Fitting a minibinder to an NADP(+)-dependent alcohol dehydrogenase

The site on this alcohol dehydrogenase posed a mixed chemical problem. It presented a strand whose polar backbone needed hydrogen-bond partners, next to nonpolar side chains and an arginine, and a 67-residue minibinder had to accommodate them together. All structures and effects described here came from computation, not from experiment.

Target sequence: LVRALGLSNFNRRQIDDVLSVASVRPAVLQVECHPYLVQNELIAHCQAHGLEVTAYSPLGSFDRAWRDPDEPVLLEEPVVLALAEKYGRSPAQILLRWQVQRKVICIPKSVTPSRILQNIQVFDFTISPEEMKQLDALNKNLRYIVPLLKVDGRKIPRDAGHPLYPFNDPY

Starting binder: QLLRILLRQVNVQPEADENGNFIDAKITGEDISEEEKKEILELVREFAKNFVFLPSFNLFVVDYVDN

Initially, the binder's third strand paired with the target backbone at V2, A4 and G6. Its first helix lay against target L5, L7, V18 and V24, and the following loop reached target F10 and Q14. Edits below always refer to the binder, and each round was built on and compared with the current lead, at first the starting design.

Round 1, Q1→L + N50→S, left predicted affinity about the same. Serine kept the loop asparagine's packing on target V21 and its hydrogen bond to that residue's backbone, so a smaller polar group apparently sufficed. Position 1 only grazed the target in either form. Neither edit was kept.

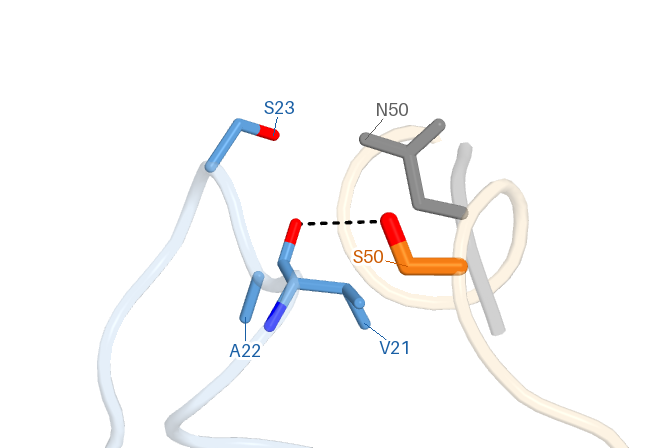
N50→S near target V21, A22 and S23, with the old side chain gray, the new one orange and target residues blue. Throughout, dashed lines are the polar contacts of just the one model drawn; the description keeps to bonds found in a majority of the models.

With R4→E + F60→Y in round 2, predicted affinity again held steady, and the lead stayed. The charge reversal in the first strand removed a salt bridge to target E52, which therefore seemed dispensable. Tyrosine 60 preserved the backbone bond to target G6 and the packing on G6, L7, V28 and Q30, though not on S8.

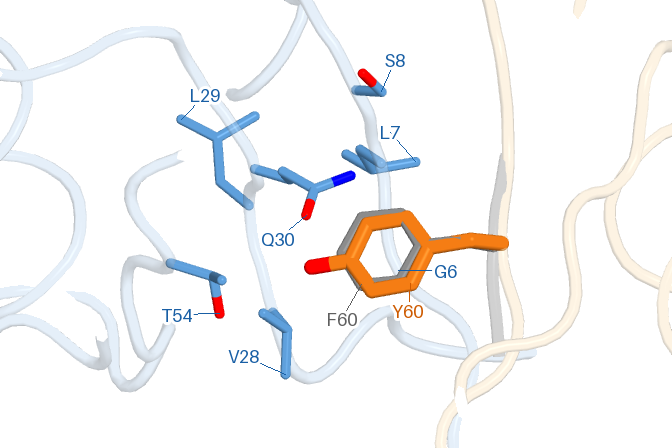
F60→Y among target G6, L7, S8, V28 and Q30.

In round 3, E46→Y + P55→G lowered predicted affinity. No reliable binding arrangement emerged. In the lead, helix residue E46 hydrogen-bonded to target S23 through backbone and packed on V24, while P55 only brushed the target. A bulky ring might have fitted poorly, or glycine might have loosened the loop.

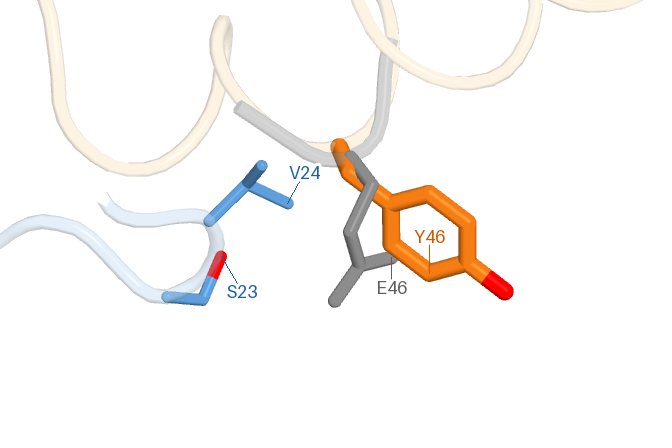
E46→Y laid onto the earlier design's pose, beside target S23 and V24.

Round 4 brought R8→I + F51→Y, and predicted affinity fell. The complex could not be modelled with confidence. Removing binder R8 from beside the like-charged target R3 should have eased repulsion, but tyrosine added a hydroxyl where F51 had met the nonpolar target F10 and V18. Either edit could have been responsible.

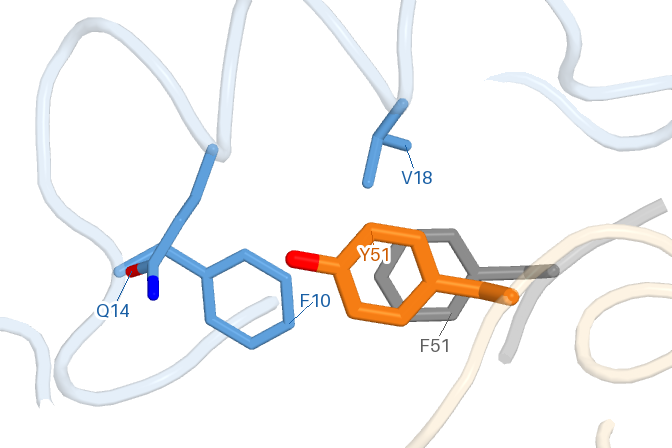
F51→Y near target F10, Q14 and V18.

After S33→T + F51→V in round 5, predicted affinity rose sharply. Position 33 had no steady target contact before or after. The smaller valine left target F10 and V18 and packed on A22, while binder L43 gained target R3, S56 gained target P166, and L54 lost target H162. Removing the ring plausibly let the helix and loop settle more closely, although the edits were not tested separately. Both passed into the new lead.

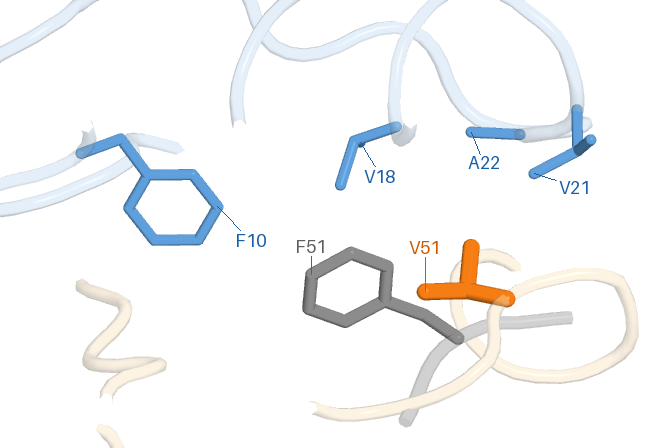
F51→V among target F10, V18, V21 and A22.

Predicted affinity fell steeply in round 6, with F57→I + F60→S. Loop residue F57 had covered target F10, Q14 and V18, and strand residue F60 had spread across target G6, L7, S8, V28 and Q30. Without these rings the binder found no dependable placement, probably because too much buried surface was gone.

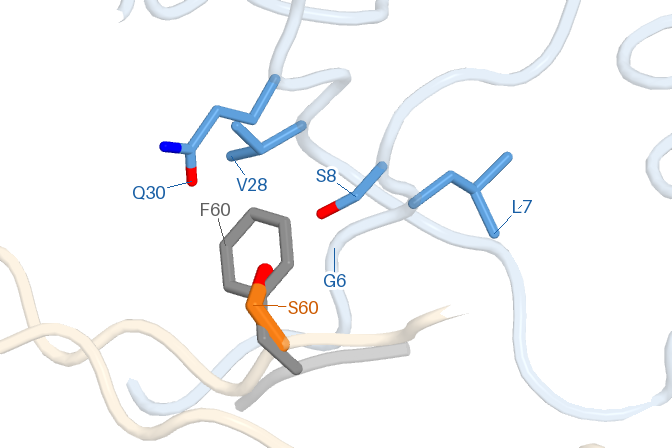
F60→S beside target G6, L7, S8, V28 and Q30.

Round 7, R4→A + V61→G, produced a large fall in predicted affinity. The binding mode became uncertain. Because the salt bridge from binder R4 to target E52 had been expendable earlier, suspicion fell on glycine, which removed the side chain that packed on target R3 and generally destabilizes strands.

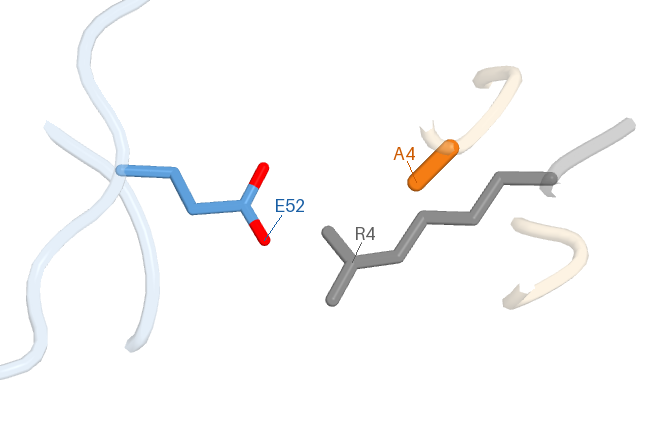
R4→A laid onto the earlier design's pose, near target E52.

When round 8 introduced F47→M + P55→N, predicted affinity dropped heavily. F47 had projected from the helix into a nonpolar patch of target L5, V18, A22, V24 and P26, and P55 now rested on target L164. Both replacements were more flexible and may have held these surfaces less well, but no trustworthy complex was available to show it.

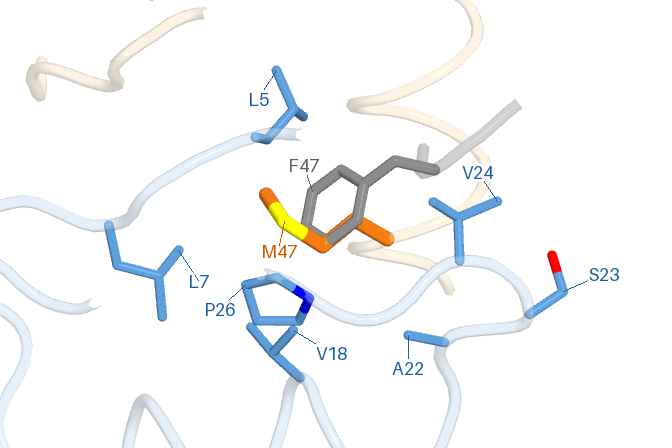
F47→M among target L5, V18, A22, V24 and P26.

In round 9, F57→Y + N58→E raised predicted affinity. Tyrosine kept the ring's contacts with target F10, Q14 and V18, and glutamate kept the backbone bond to target S8. Binder L59 lost its contact with target F10. These contacts did not explain the gain, but both edits were carried forward.

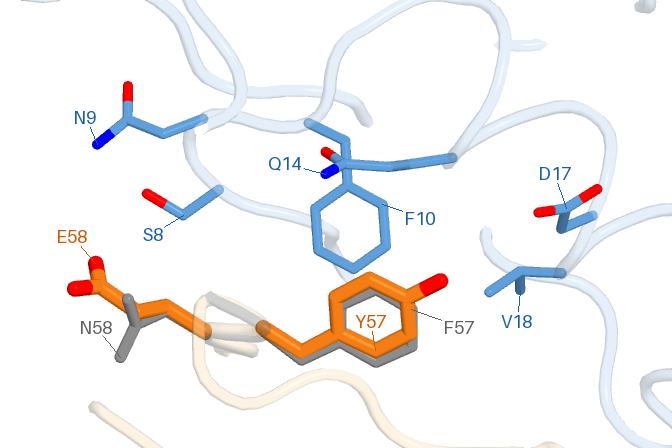
F57→Y + N58→E near target S8, F10, Q14 and V18.

For I5→R + V62→A, in round 10, predicted affinity rose. Position 5 made no steady target contact in either form. Alanine 62 gave up packing on target A4 but retained the backbone bond to it. Binder D63 gained packing on target R3, while F60 lost target S8 and Y64 stopped packing on target V2. The strand may have seated differently, though the source of the gain was unclear. This variant became the current lead.

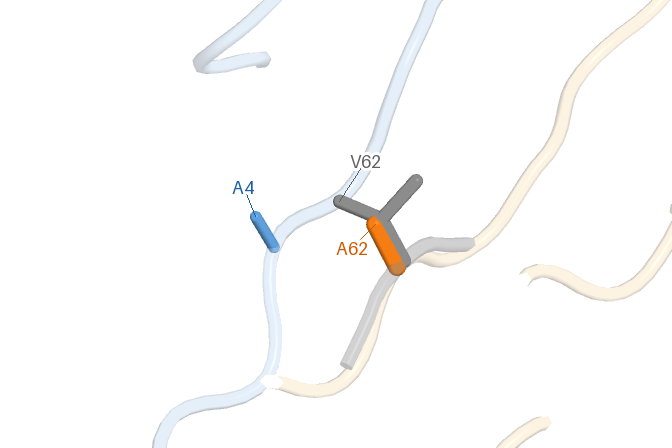
V62→A opposite target A4.

Round 11 tried S56→R + L59→Q, and predicted affinity fell markedly. Loop residue S56 had fitted against target P166, and strand residue L59 against target L7. A long charged chain at the first contact or a polar amide at the second could explain why the binder no longer docked convincingly.

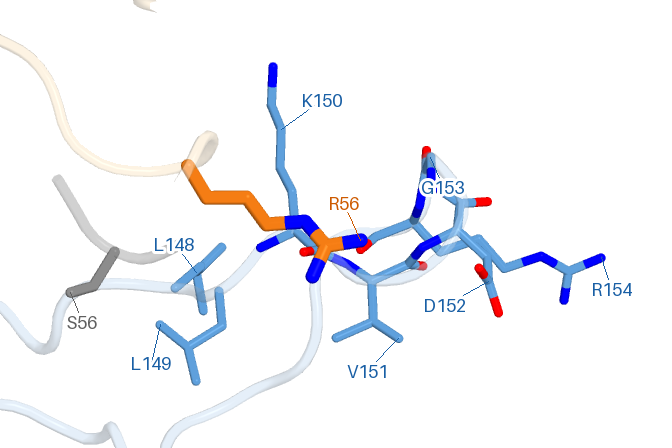
S56→R laid onto the earlier design's pose, near target L149, K150 and their neighbours.

A steep fall in predicted affinity followed E46→Y + L59→F in round 12. Tyrosine 46, at the contact with target S23 and V24, again appeared in a design that could not be placed reliably. Phenylalanine 59 was nonpolar but perhaps too large for leucine's space beside target L7.

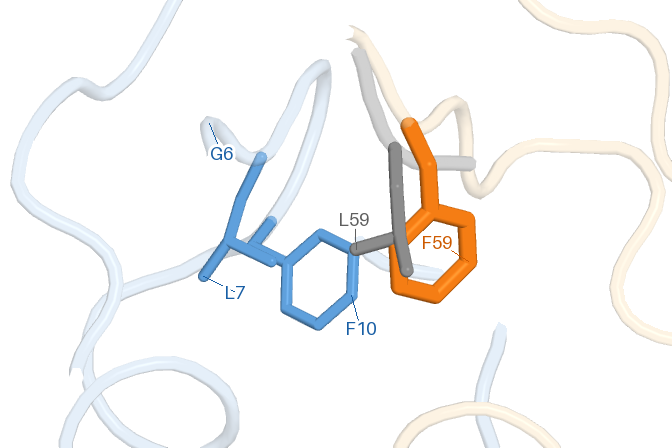
L59→F near target G6, L7 and F10.

With F47→N + L54→F in round 13, predicted affinity fell far below the lead's. The modelled arrangement was doubtful. Asparagine offered a small polar group to the hydrophobic patch around target L5 and V18, a likely mismatch, while the new ring at 54 may have crowded target Q14 and L164, where leucine had packed.

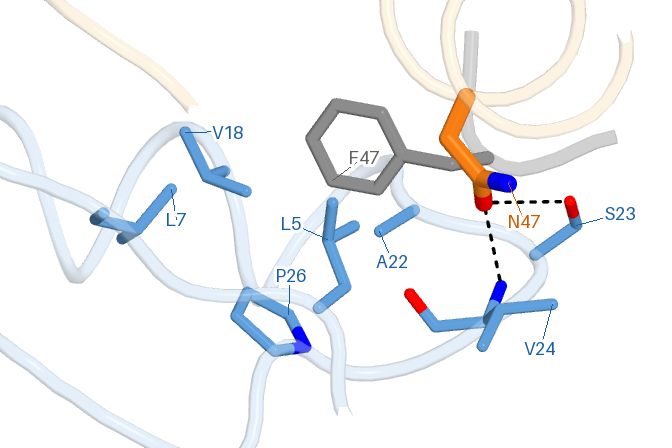
F47→N facing target L5, V18, A22, V24 and P26.

In round 14, R8→F + V61→T reduced predicted affinity. Phenylalanine removed the like charge near target R3 but found no steady contact. Threonine still packed on that arginine, whereas binder D63 ceased to. New packing by binder L6 on target T54 and I105, and by Y64 on target A4, did not compensate. Valine may suit the arginine's aliphatic stem better than a polar counterpart does.

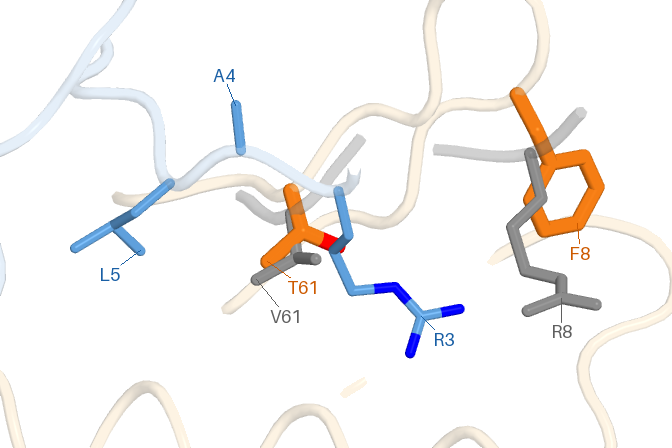
V61→T + R8→F near target R3, A4 and L5.

Round 15 paired F47→M + L59→I, and predicted affinity fell sharply. Methionine reached target L5, V18 and P26 but missed A22 and V24, and isoleucine barely reached target L7. Among other shifts, binder Q9 lost its hydrogen bond to target Q30, and V51 moved from target A22 to V18. Both replacements were hydrophobic, suggesting that shape mattered too.

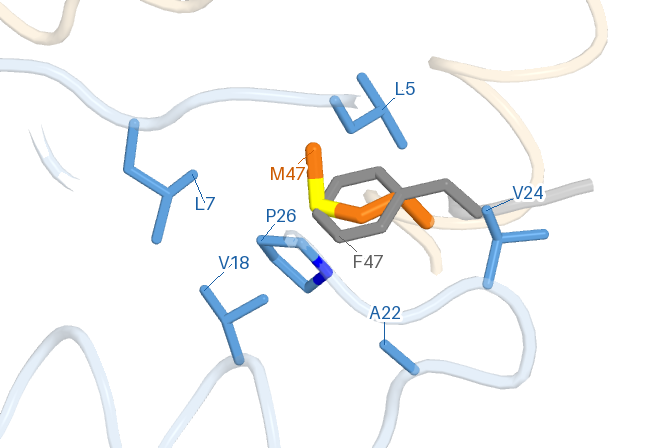
F47→M beside target L5, L7, V18, A22, V24 and P26.

Predicted affinity was essentially unchanged by L2→P + E58→Q in round 16, and the lead stayed. Position 2 had no steady target contact, and glutamine 58 kept the backbone bond to target S8. A negative charge there appeared unnecessary.

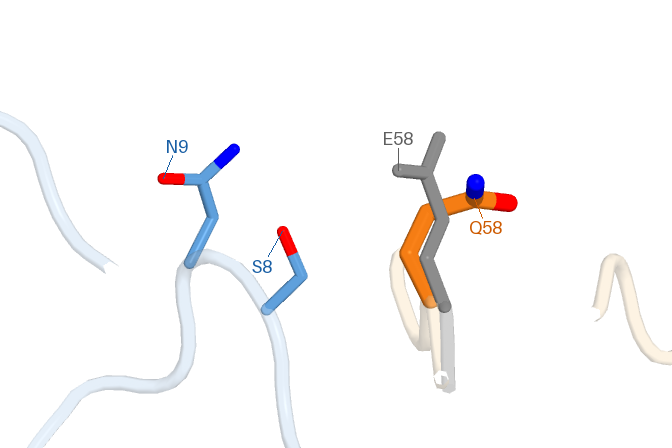
E58→Q next to target S8 and N9.

In round 17, R8→K + E46→A made little difference to predicted affinity, and neither edit was kept. Lysine made no steady target contact, and alanine only skimmed target S23 and V24. The glutamate's contacts thus seemed to contribute little, hinting that any trouble with tyrosine there came from its bulk.

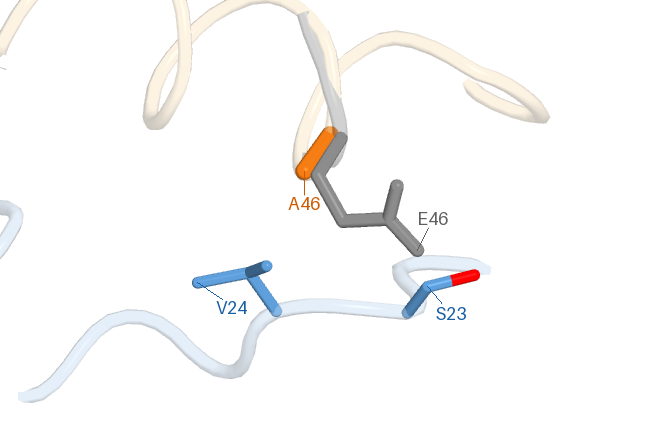
E46→A beside target S23 and V24.

The best design overall was the lead from round 10, carrying I5→R + S33→T + F51→V + F57→Y + N58→E + V62→A. Its interface was modelled with confidence, and its predicted affinity stood far above that of the starting design.

Final binder: QLLRRLLRQVNVQPEADENGNFIDAKITGEDITEEEKKEILELVREFAKNVVFLPSYELFVADYVDN

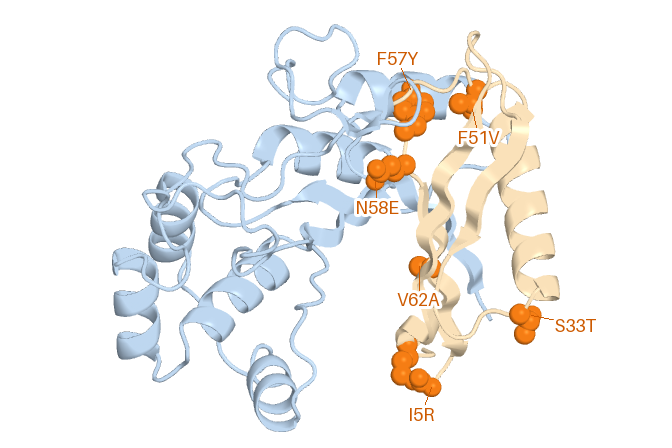
The final complex, with the target pale blue, the binder pale orange and side chains that differ from the start as orange spheres.

The predictions favored a binder whose residues 58, 60, 62 and 64 paired with the target backbone at S8, G6, A4 and V2, supported by closely fitted side chains. These were phenylalanine at 47 for the patch around target L5 and V18, leucine at 59 for target L7, an aromatic ring at 57 for target F10 and Q14, and another at 60 for target V28 and Q30. Valine suited position 51, and alanine sufficed at 62. Target R3 was met by binder V61 and by salt bridges from E39 and D63, which were never varied.

Since every round changed two positions, the cautions remain inferences. The predictions argued against replacing F47 or L59 even with other hydrophobic residues, removing the rings at 57 and 60, placing tyrosine at 46 or 51, enlarging 54 or 56, exchanging P55 for a flexible residue, or putting glycine or threonine at 61. Nonpolar residues at 8 also appeared only in designs with lower predicted affinity.